# Nanobody variants against a HicB family antitoxin

The target is a type II toxin-antitoxin system HicB family antitoxin from Actinomycetota.

Target sequence: MNNYTAVCRRSGDWWAVTVPEVKGIHSQVRRLAEAETMAREAIALFLDVASDSFAVTVRPEVPDAEDVLDALRAR

Starting nanobody, numbered sequentially: EVQLVESGGGLVQPGGSLTLSCAASGFTSSTYTMAWYRQAPGKKRELVAFIIPGKNTGYMDSVKGRFTISRDNAKNSVYLQMNSLRAEDTAVYYCAAAGYSNSRRSWGQGTLVTVSS

All structures and binding changes here come from a computational model's assessment of each variant, not from measurement.

## Threonine 33 to tyrosine, asparagine 102 to tryptophan

In the nanobody's CDR1, Thr33 hydrogen-bonds to target Glu41, while Asn102 in CDR3 grazes target Val49. The prediction flags a possible affinity loss against the starting design. The model cannot place this mutant reliably, perhaps because the bulky rings crowd the interface.

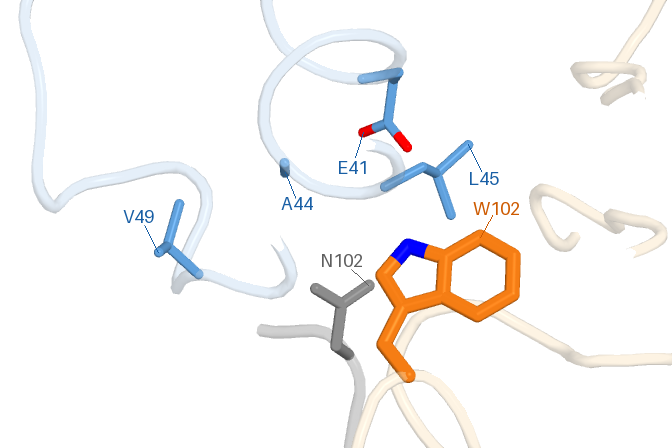
Asparagine 102 to tryptophan, overlaid on the earlier pose, with the old side chain gray, the new one orange, and target Glu41, Leu45 and Val49 blue. Only one of the repeated predictions is pictured each time, with dashes for its possible hydrogen bonds; a bond that most other predictions lack is treated as absent in the text.

## Phenylalanine 50 to histidine, glycine 58 to methionine

In CDR2, Phe50 rests on Met38, Ala42 and Leu45 of the target helix, and Gly58 skims target His26, Ser27 and Met38. The predicted effect is weaker binding. No dependable binding geometry emerges, though polar histidine plausibly suits that greasy patch poorly.

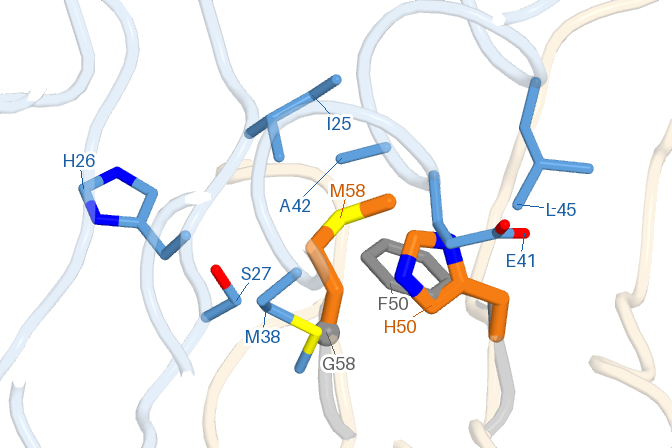
Phenylalanine 50 to histidine and glycine 58 to methionine, overlaid on the earlier pose near target His26, Met38 and Leu45.

## Threonine 33 to methionine, asparagine 56 to valine, asparagine 102 to methionine

Binder Thr33 bonds to target Glu41, and Asn102 brushes target Val49. CDR2's Asn56 touches target Val29 and Met38 and hydrogen-bonds to Glu34. The computed outcome for target engagement is a large loss. The pose is uncertain, but the new side chains cannot supply either hydrogen bond, which may matter.

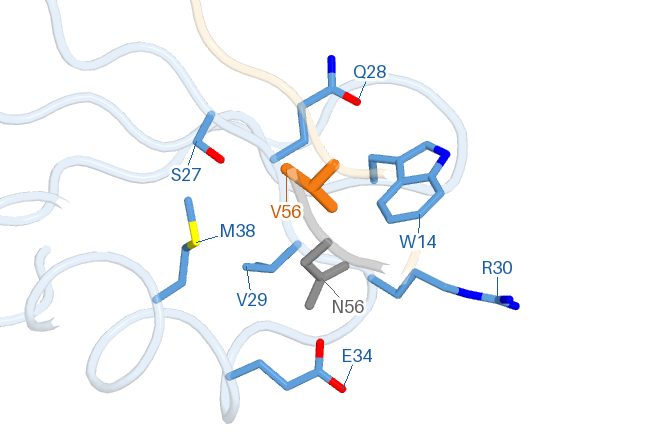
Asparagine 56 to valine, near target Val29, Glu34 and Met38.

## Alanine 98 to lysine

Ala98 in CDR3 hardly reaches target Leu45. The model flags a possible large affinity gain, and this mutant becomes the current lead.

Lys98 lies along target Ala44 and Leu45, forms a salt bridge with Glu41 and hydrogen-bonds to Ser51. Nearby, binder Tyr100 gains packing against target Arg40 and Ser51, plus a backbone hydrogen bond to the latter. Lysine probably fits because its hydrocarbon stem covers the helix while its charged tip reaches polar partners.

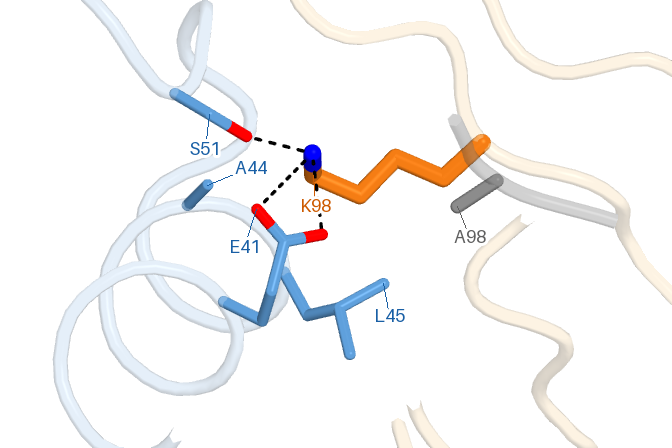
Alanine 98 to lysine, with target Glu41, Ala44, Leu45 and Ser51.

## Asparagine 102 to glutamate, arginine 105 to asparagine

In the current lead's CDR3, Asn102 skims target Val49 and Ala50. Arg105 forms a salt bridge with target Asp48 and bonds to the backbone of Ala44. The expected effect is weaker binding.

Both new residues make only glancing contact. Binder Lys98 loses its links to target Glu41 and Ser51 while gaining one to the Val49 backbone. The lost polar contacts may explain the decline, but neither substitution is isolated.

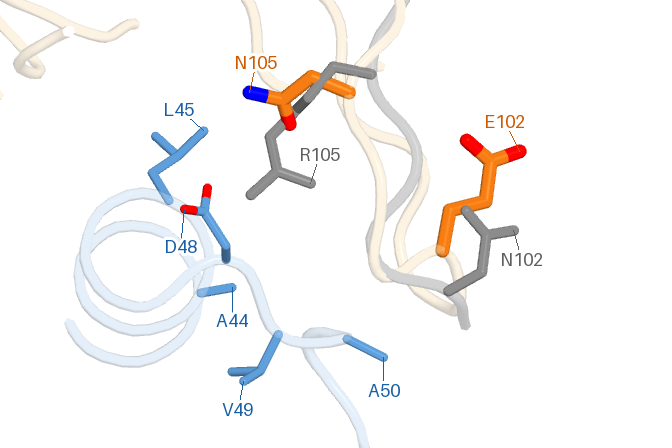
Arginine 105 to asparagine and asparagine 102 to glutamate, near target Leu45, Asp48 and Val49.

## Phenylalanine 50 to methionine, arginine 105 to serine

Binder Phe50 covers target Ile25, Met38, Ala42 and Leu45, while Arg105 holds target Ala44 and Asp48. The modelled outcome for engagement is a large loss. Met50 stays on the helix but leaves target Ile25, Ser105 finds no lasting partner, and framework Met60 slips off target Gly24 and Ile25. Loosening several places at once may be the cost.

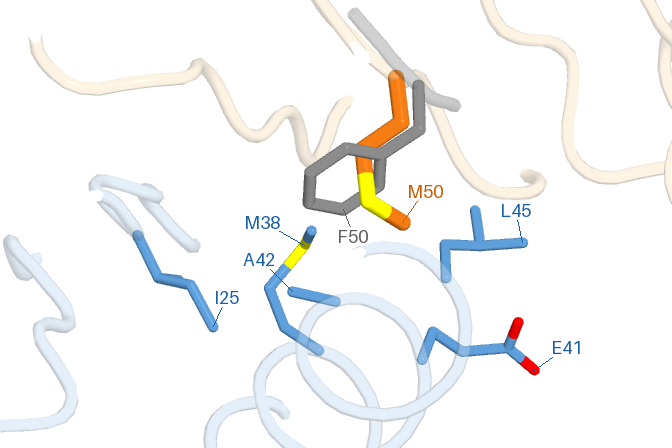
Phenylalanine 50 to methionine, with target Ile25, Met38, Ala42 and Leu45.

## Threonine 57 to alanine, arginine 105 to phenylalanine

Thr57 in CDR2 lightly touches the target's His26 to Gln28 strand and Met38, and Arg105 bonds to target Ala44 and Asp48. The prediction flags a possible large affinity loss.

Ala57 gains a backbone bond with target Gln28, and Phe105 leans on target Leu45. However, binder Thr33 and Tyr37 lose their contacts with that leucine, suggesting that the new packing displaces established interactions.

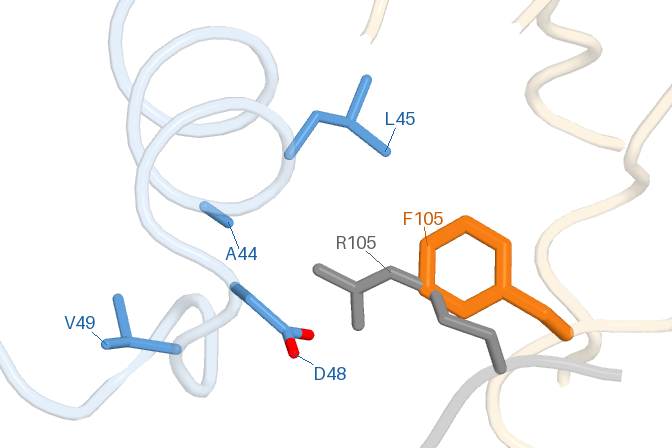
Arginine 105 to phenylalanine, near target Ala44, Leu45 and Asp48.

## Threonine 33 to phenylalanine, tyrosine 100 to phenylalanine

Binder Thr33 bonds to target Glu41 and touches Leu45, while CDR3's Tyr100 lies against target Arg40, Ser51 and Asp52. Binding is predicted to get much weaker, and the model settles on no trustworthy pose. Replacing a small hydrogen-bonding residue with a ring is the more drastic change, so position 33 is the likelier cause.

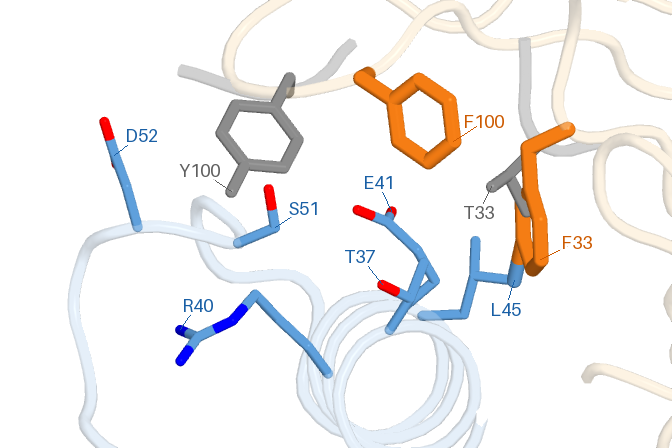
Tyrosine 100 and threonine 33 to phenylalanine, with target Arg40, Glu41, Leu45 and Ser51.

## Isoleucine 52 to leucine, glycine 99 to asparagine, arginine 105 to proline

CDR2's Ile52 sits on target Met38 and Glu41. In CDR3, Gly99 grazes target Ser51, and Arg105 bonds to target Ala44 and Asp48. The computed outcome for engagement is a large loss.

Leu52 adds contact with target Thr37, but Asn99 and Pro105 hold nothing steadily, and binder Lys98 leaves target Ala44. Removing a flexible glycine while adding a rigid proline may reshape CDR3 unfavorably.

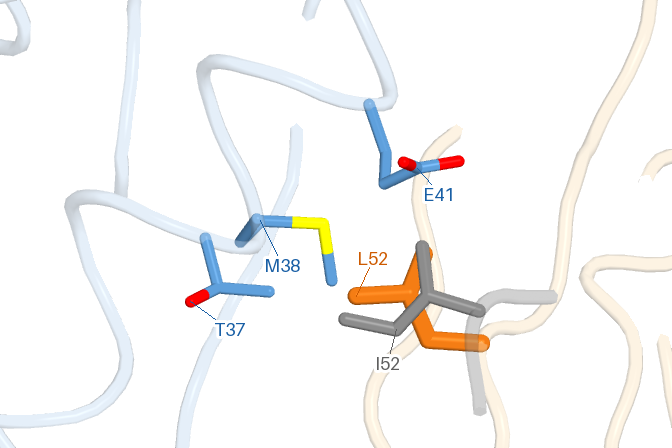
Isoleucine 52 to leucine, with target Thr37, Met38 and Glu41.

## Serine 29 to phenylalanine, asparagine 102 to glutamate

Ser29 in CDR1 has no stable target contact, and Asn102 only brushes target Val49 and Ala50. The model flags a possible affinity gain, so both substitutions join Lys98 in the current lead.

Neither new residue adds a contact. Elsewhere, binder Lys98 gains a hydrogen bond to the target's Val49 backbone, and Tyr100 gains another to target Ser51. Framework Leu47 takes over target Ile25 from binder Phe50 and Met60. The benefit seems indirect, and the contacts do not reveal which substitution brings it.

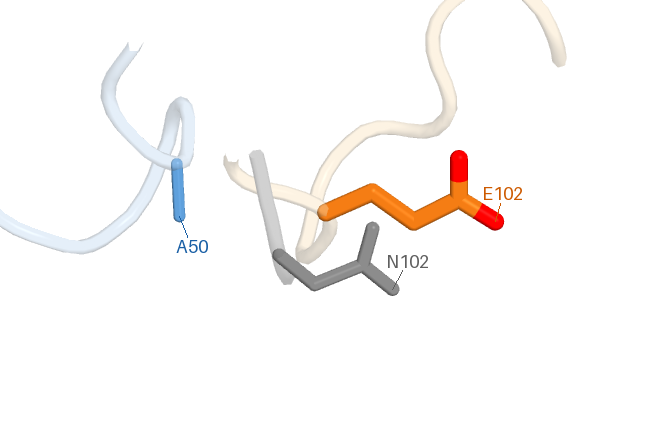
Asparagine 102 to glutamate, beside target Ala50.

## Asparagine 56 to threonine

In the current lead, Asn56 rests against target Met38. The predicted effect is much weaker binding. Thr56 keeps that contact, but two backbone hydrogen bonds disappear: binder Tyr59 to target His26, and binder Asp61 to target Gly24. Threonine branches close to the backbone, which may shift CDR2 and upset its pairing with the target strand.

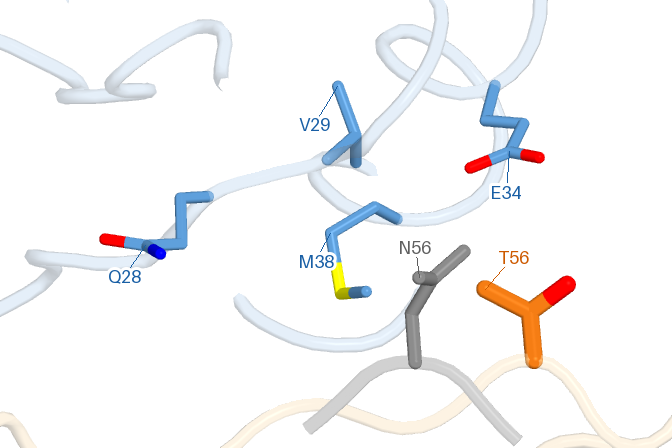
Asparagine 56 to threonine, near target Val29, Glu34 and Met38.

## Isoleucine 52 to leucine, serine 103 to proline

Binder Ile52 contacts target Met38 and Glu41, and CDR3's Ser103 sits against target Val49. The expected outcome for engagement is a loss. Leu52 again reaches target Thr37, while Pro103 merely skims the target loop from Asp48 to Ala50. The looser loop contact may outweigh the added helix packing.

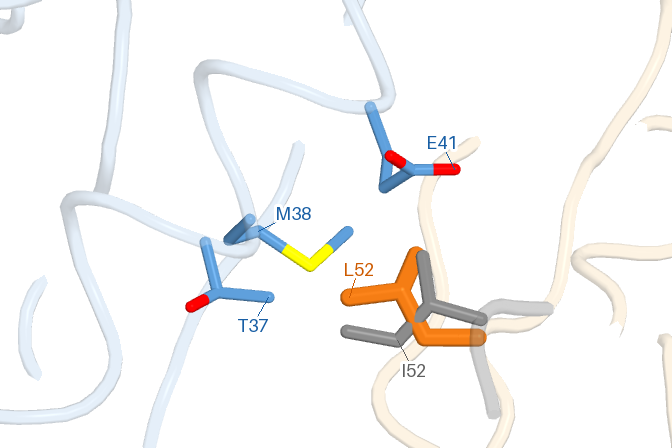
Isoleucine 52 to leucine, beside target Thr37, Met38 and Glu41.

## Threonine 57 to isoleucine, serine 101 to phenylalanine

Binder Thr57 grazes the target strand and Met38, while Ser101 in CDR3 hydrogen-bonds to target Asp52. The prediction flags a possible affinity loss. Ile57 remains peripheral, and Phe101 replaces the hydrogen bond with simple packing. A nonpolar ring is probably a poorer neighbor for a carboxylate than a hydroxyl is.

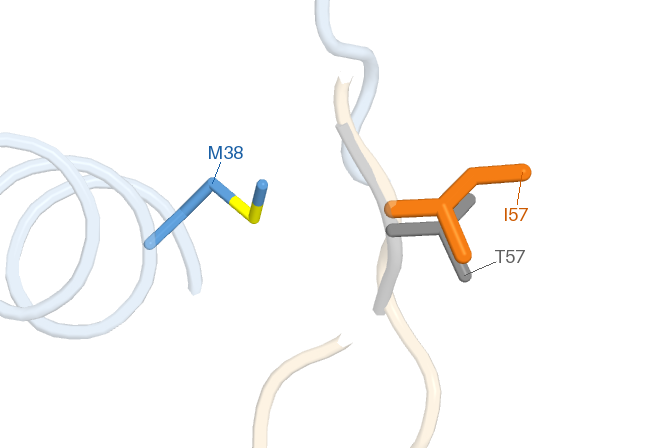
Threonine 57 to isoleucine, near target Met38.

## Isoleucine 52 to tryptophan

Binder Ile52 meets the target helix at Met38 and Glu41. Binding is predicted to get much weaker. Trp52 lies on target Thr37 and Met38, leaving Glu41. Binder Lys98 gains a salt bridge to that glutamate but loses its packing on target Ala44 and Leu45. The large indole seems to disturb the fit along the helix more than a salt bridge can repay.

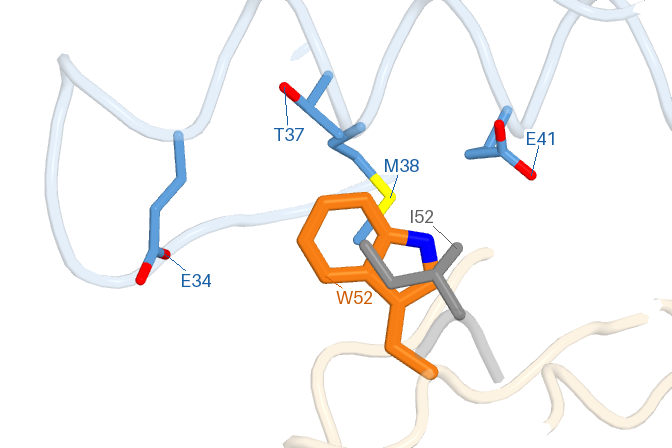
Isoleucine 52 to tryptophan, with target Glu34, Thr37, Met38 and Glu41.

## Asparagine 56 to aspartate, serine 103 to threonine

Binder Asn56 touches target Met38, and Ser103 touches target Val49. The modelled outcome for engagement is a loss. Asp56 contacts target Val29 and Met38 but puts a negative charge near Glu34, while Thr103 only brushes the target loop. Charge repulsion and looser packing could both contribute.

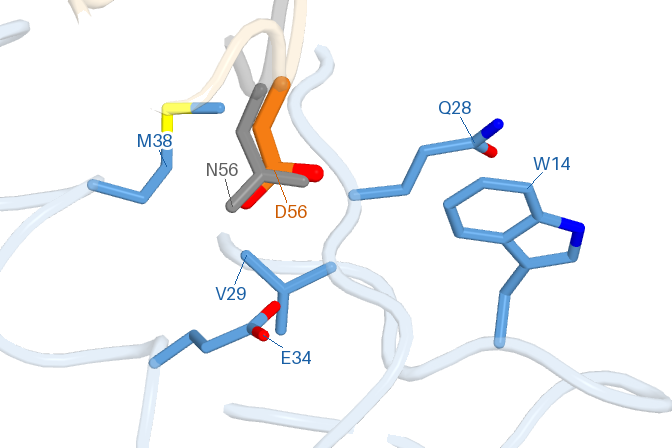
Asparagine 56 to aspartate, with target Val29, Glu34 and Met38.

## Phenylalanine 50 to isoleucine

Binder Phe50 covers target Met38, Ala42 and Leu45. The model flags this substitution as possibly neutral for affinity, and the current lead keeps phenylalanine.

Ile50 retains target Ala42 and Leu45 but gives up Met38. Other contacts trade off: binder Thr57 gains a backbone bond with target Gln28, for instance, while Ser101 loses its bond to target Asp52. An aromatic ring appears dispensable here.

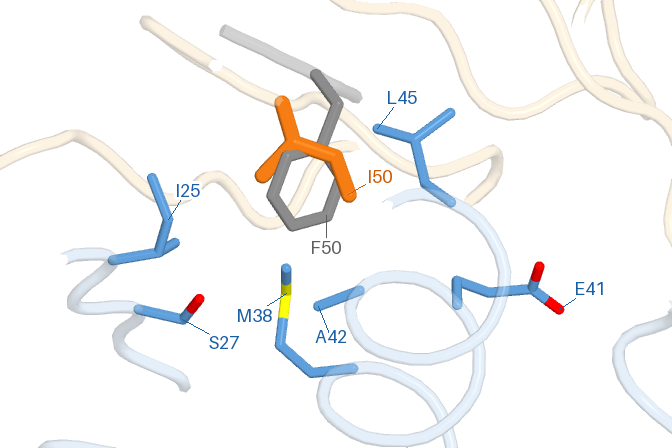
Phenylalanine 50 to isoleucine, with target Met38, Ala42 and Leu45.

## Isoleucine 52 to proline, tyrosine 100 to phenylalanine, arginine 105 to proline

Binder Ile52 contacts target Met38 and Glu41, and Tyr100 lies against target Arg40, Ser51 and Asp52. Arg105 touches target Leu45 and pairs with Asp48. The predicted effect is stronger binding, and all three substitutions enter the current lead.

Pro52 and Phe100 preserve their predecessors' contacts, including the backbone bonds from position 100 to target Ser51. Pro105 gives up the salt bridge, but binder Ser103 gains a backbone bond with target Val49, and Thr33 adds packing on target Glu41. The prolines may steady useful loop shapes, although no substitution can be credited alone. Pro105 also appeared in a much poorer mutant, so context seems to matter.

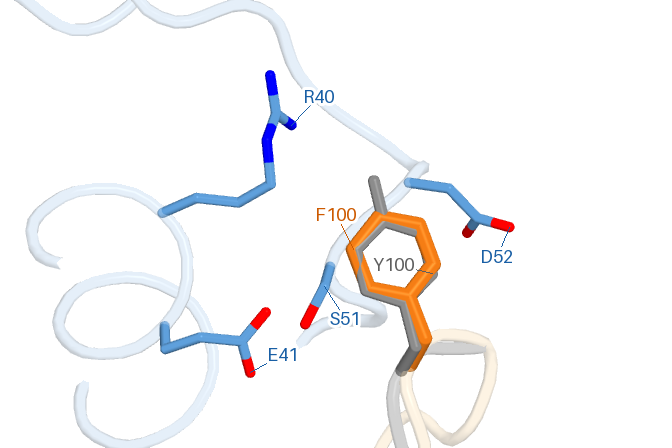
Tyrosine 100 to phenylalanine, with target Arg40, Ser51 and Asp52.

## Threonine 57 to serine, tyrosine 59 to arginine, serine 103 to asparagine

Binder Thr57 skims target Ser27, Gln28 and Met38. CDR2's Tyr59 and CDR3's Ser103 make backbone bonds with target His26 and Val49, respectively. The computed outcome for engagement is a large loss.

Those contacts survive, and Asn103 adds a bond to the target's Ala50 backbone. The damage may be indirect: binder Tyr37 loses its bond to target Leu45, Leu47 leaves target Ile25, and Thr33 loses its packing on target Glu41.

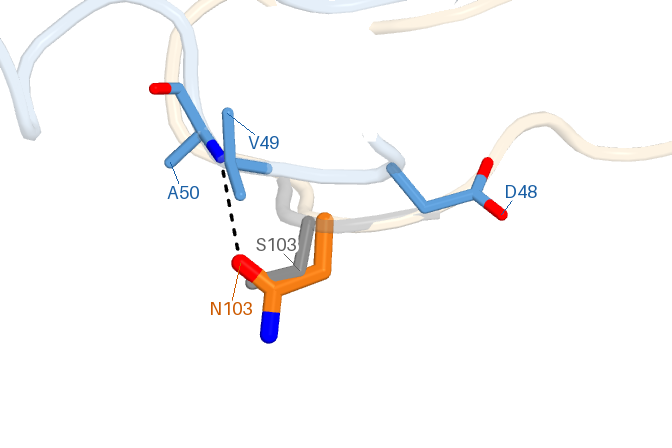
Serine 103 to asparagine, beside target Asp48, Val49 and Ala50.

## Phenylalanine 50 to lysine, threonine 57 to leucine, glutamate 102 to tyrosine

Binder Phe50 now spans target Ile25, Met38, Glu41, Ala42 and Leu45. Thr57 grazes the target strand and Met38, and Glu102 the target's Val49 to Ser51 loop. The prediction flags a possible large affinity loss. Without a reliable pose the reason is uncertain, but burying a lysine charge in a mostly hydrophobic patch would probably be costly.

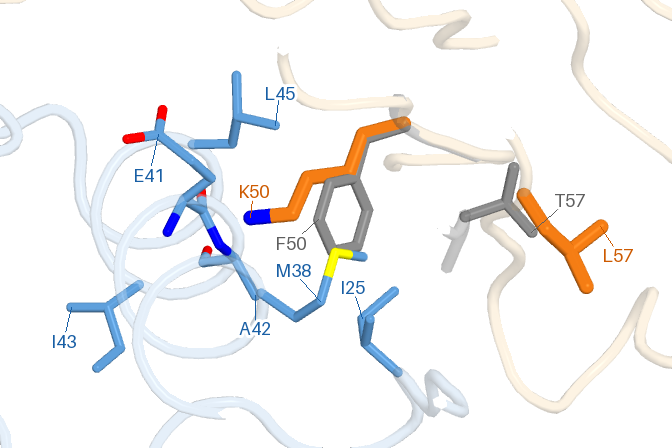
Phenylalanine 50 to lysine and threonine 57 to leucine, overlaid on the earlier pose near target Ile25, Met38, Ala42 and Leu45.

## What this target wants from a binder

The best design carries serine 29 to phenylalanine, isoleucine 52 to proline, alanine 98 to lysine, tyrosine 100 to phenylalanine, asparagine 102 to glutamate and arginine 105 to proline. Its interface is confidently modelled, and its predicted binding is much stronger than the starting nanobody's.

Final sequence: EVQLVESGGGLVQPGGSLTLSCAASGFTFSTYTMAWYRQAPGKKRELVAFIPPGKNTGYMDSVKGRFTISRDNAKNSVYLQMNSLRAEDTAVYYCAAKGFSESRPSWGQGTLVTVSS

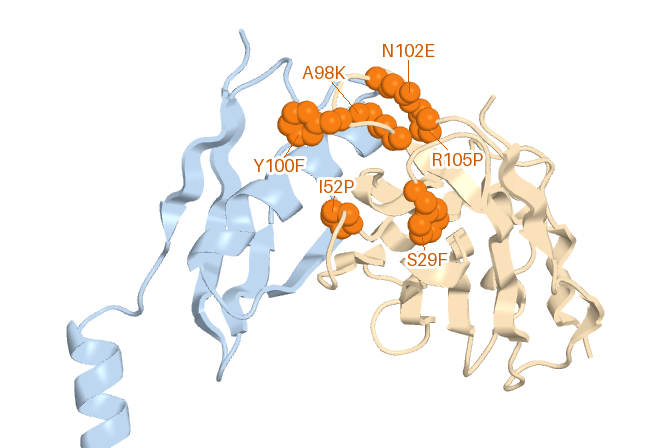
The final complex, with the target pale blue, the binder pale orange and side chains that differ from the start as orange spheres.

Along the target helix, the predictions most clearly favor lysine at binder position 98, long enough to cross target Ala44 and Leu45 and bond to the loop beyond. They also favor hydrophobic phenylalanine or isoleucine at binder position 50, compact proline or isoleucine at 52, and a small hydrogen-bonding threonine at 33 facing target Glu41. Neutral Asn56 suits the spot beside target Glu34, while framework Tyr37 and Leu47 hold target Leu45.

On either side of the helix, the favored designs use backbone pairing. Binder Tyr59 and Asp61 pair with target His26 and Gly24, and binder Phe100 and Ser103 with target Ser51 and Val49. An aromatic ring at binder position 100 and small serines at 101 and 103 suit the target loop, whereas a salt bridge to target Asp48 appears optional.

The predictions argue directly against tryptophan at binder position 52 and threonine at 56. More tentatively, because these substitutions came with others, they disfavor bulk at 33, methionine or polar residues at 50, a negative charge at 56, and replacing the serines at 101 and 103.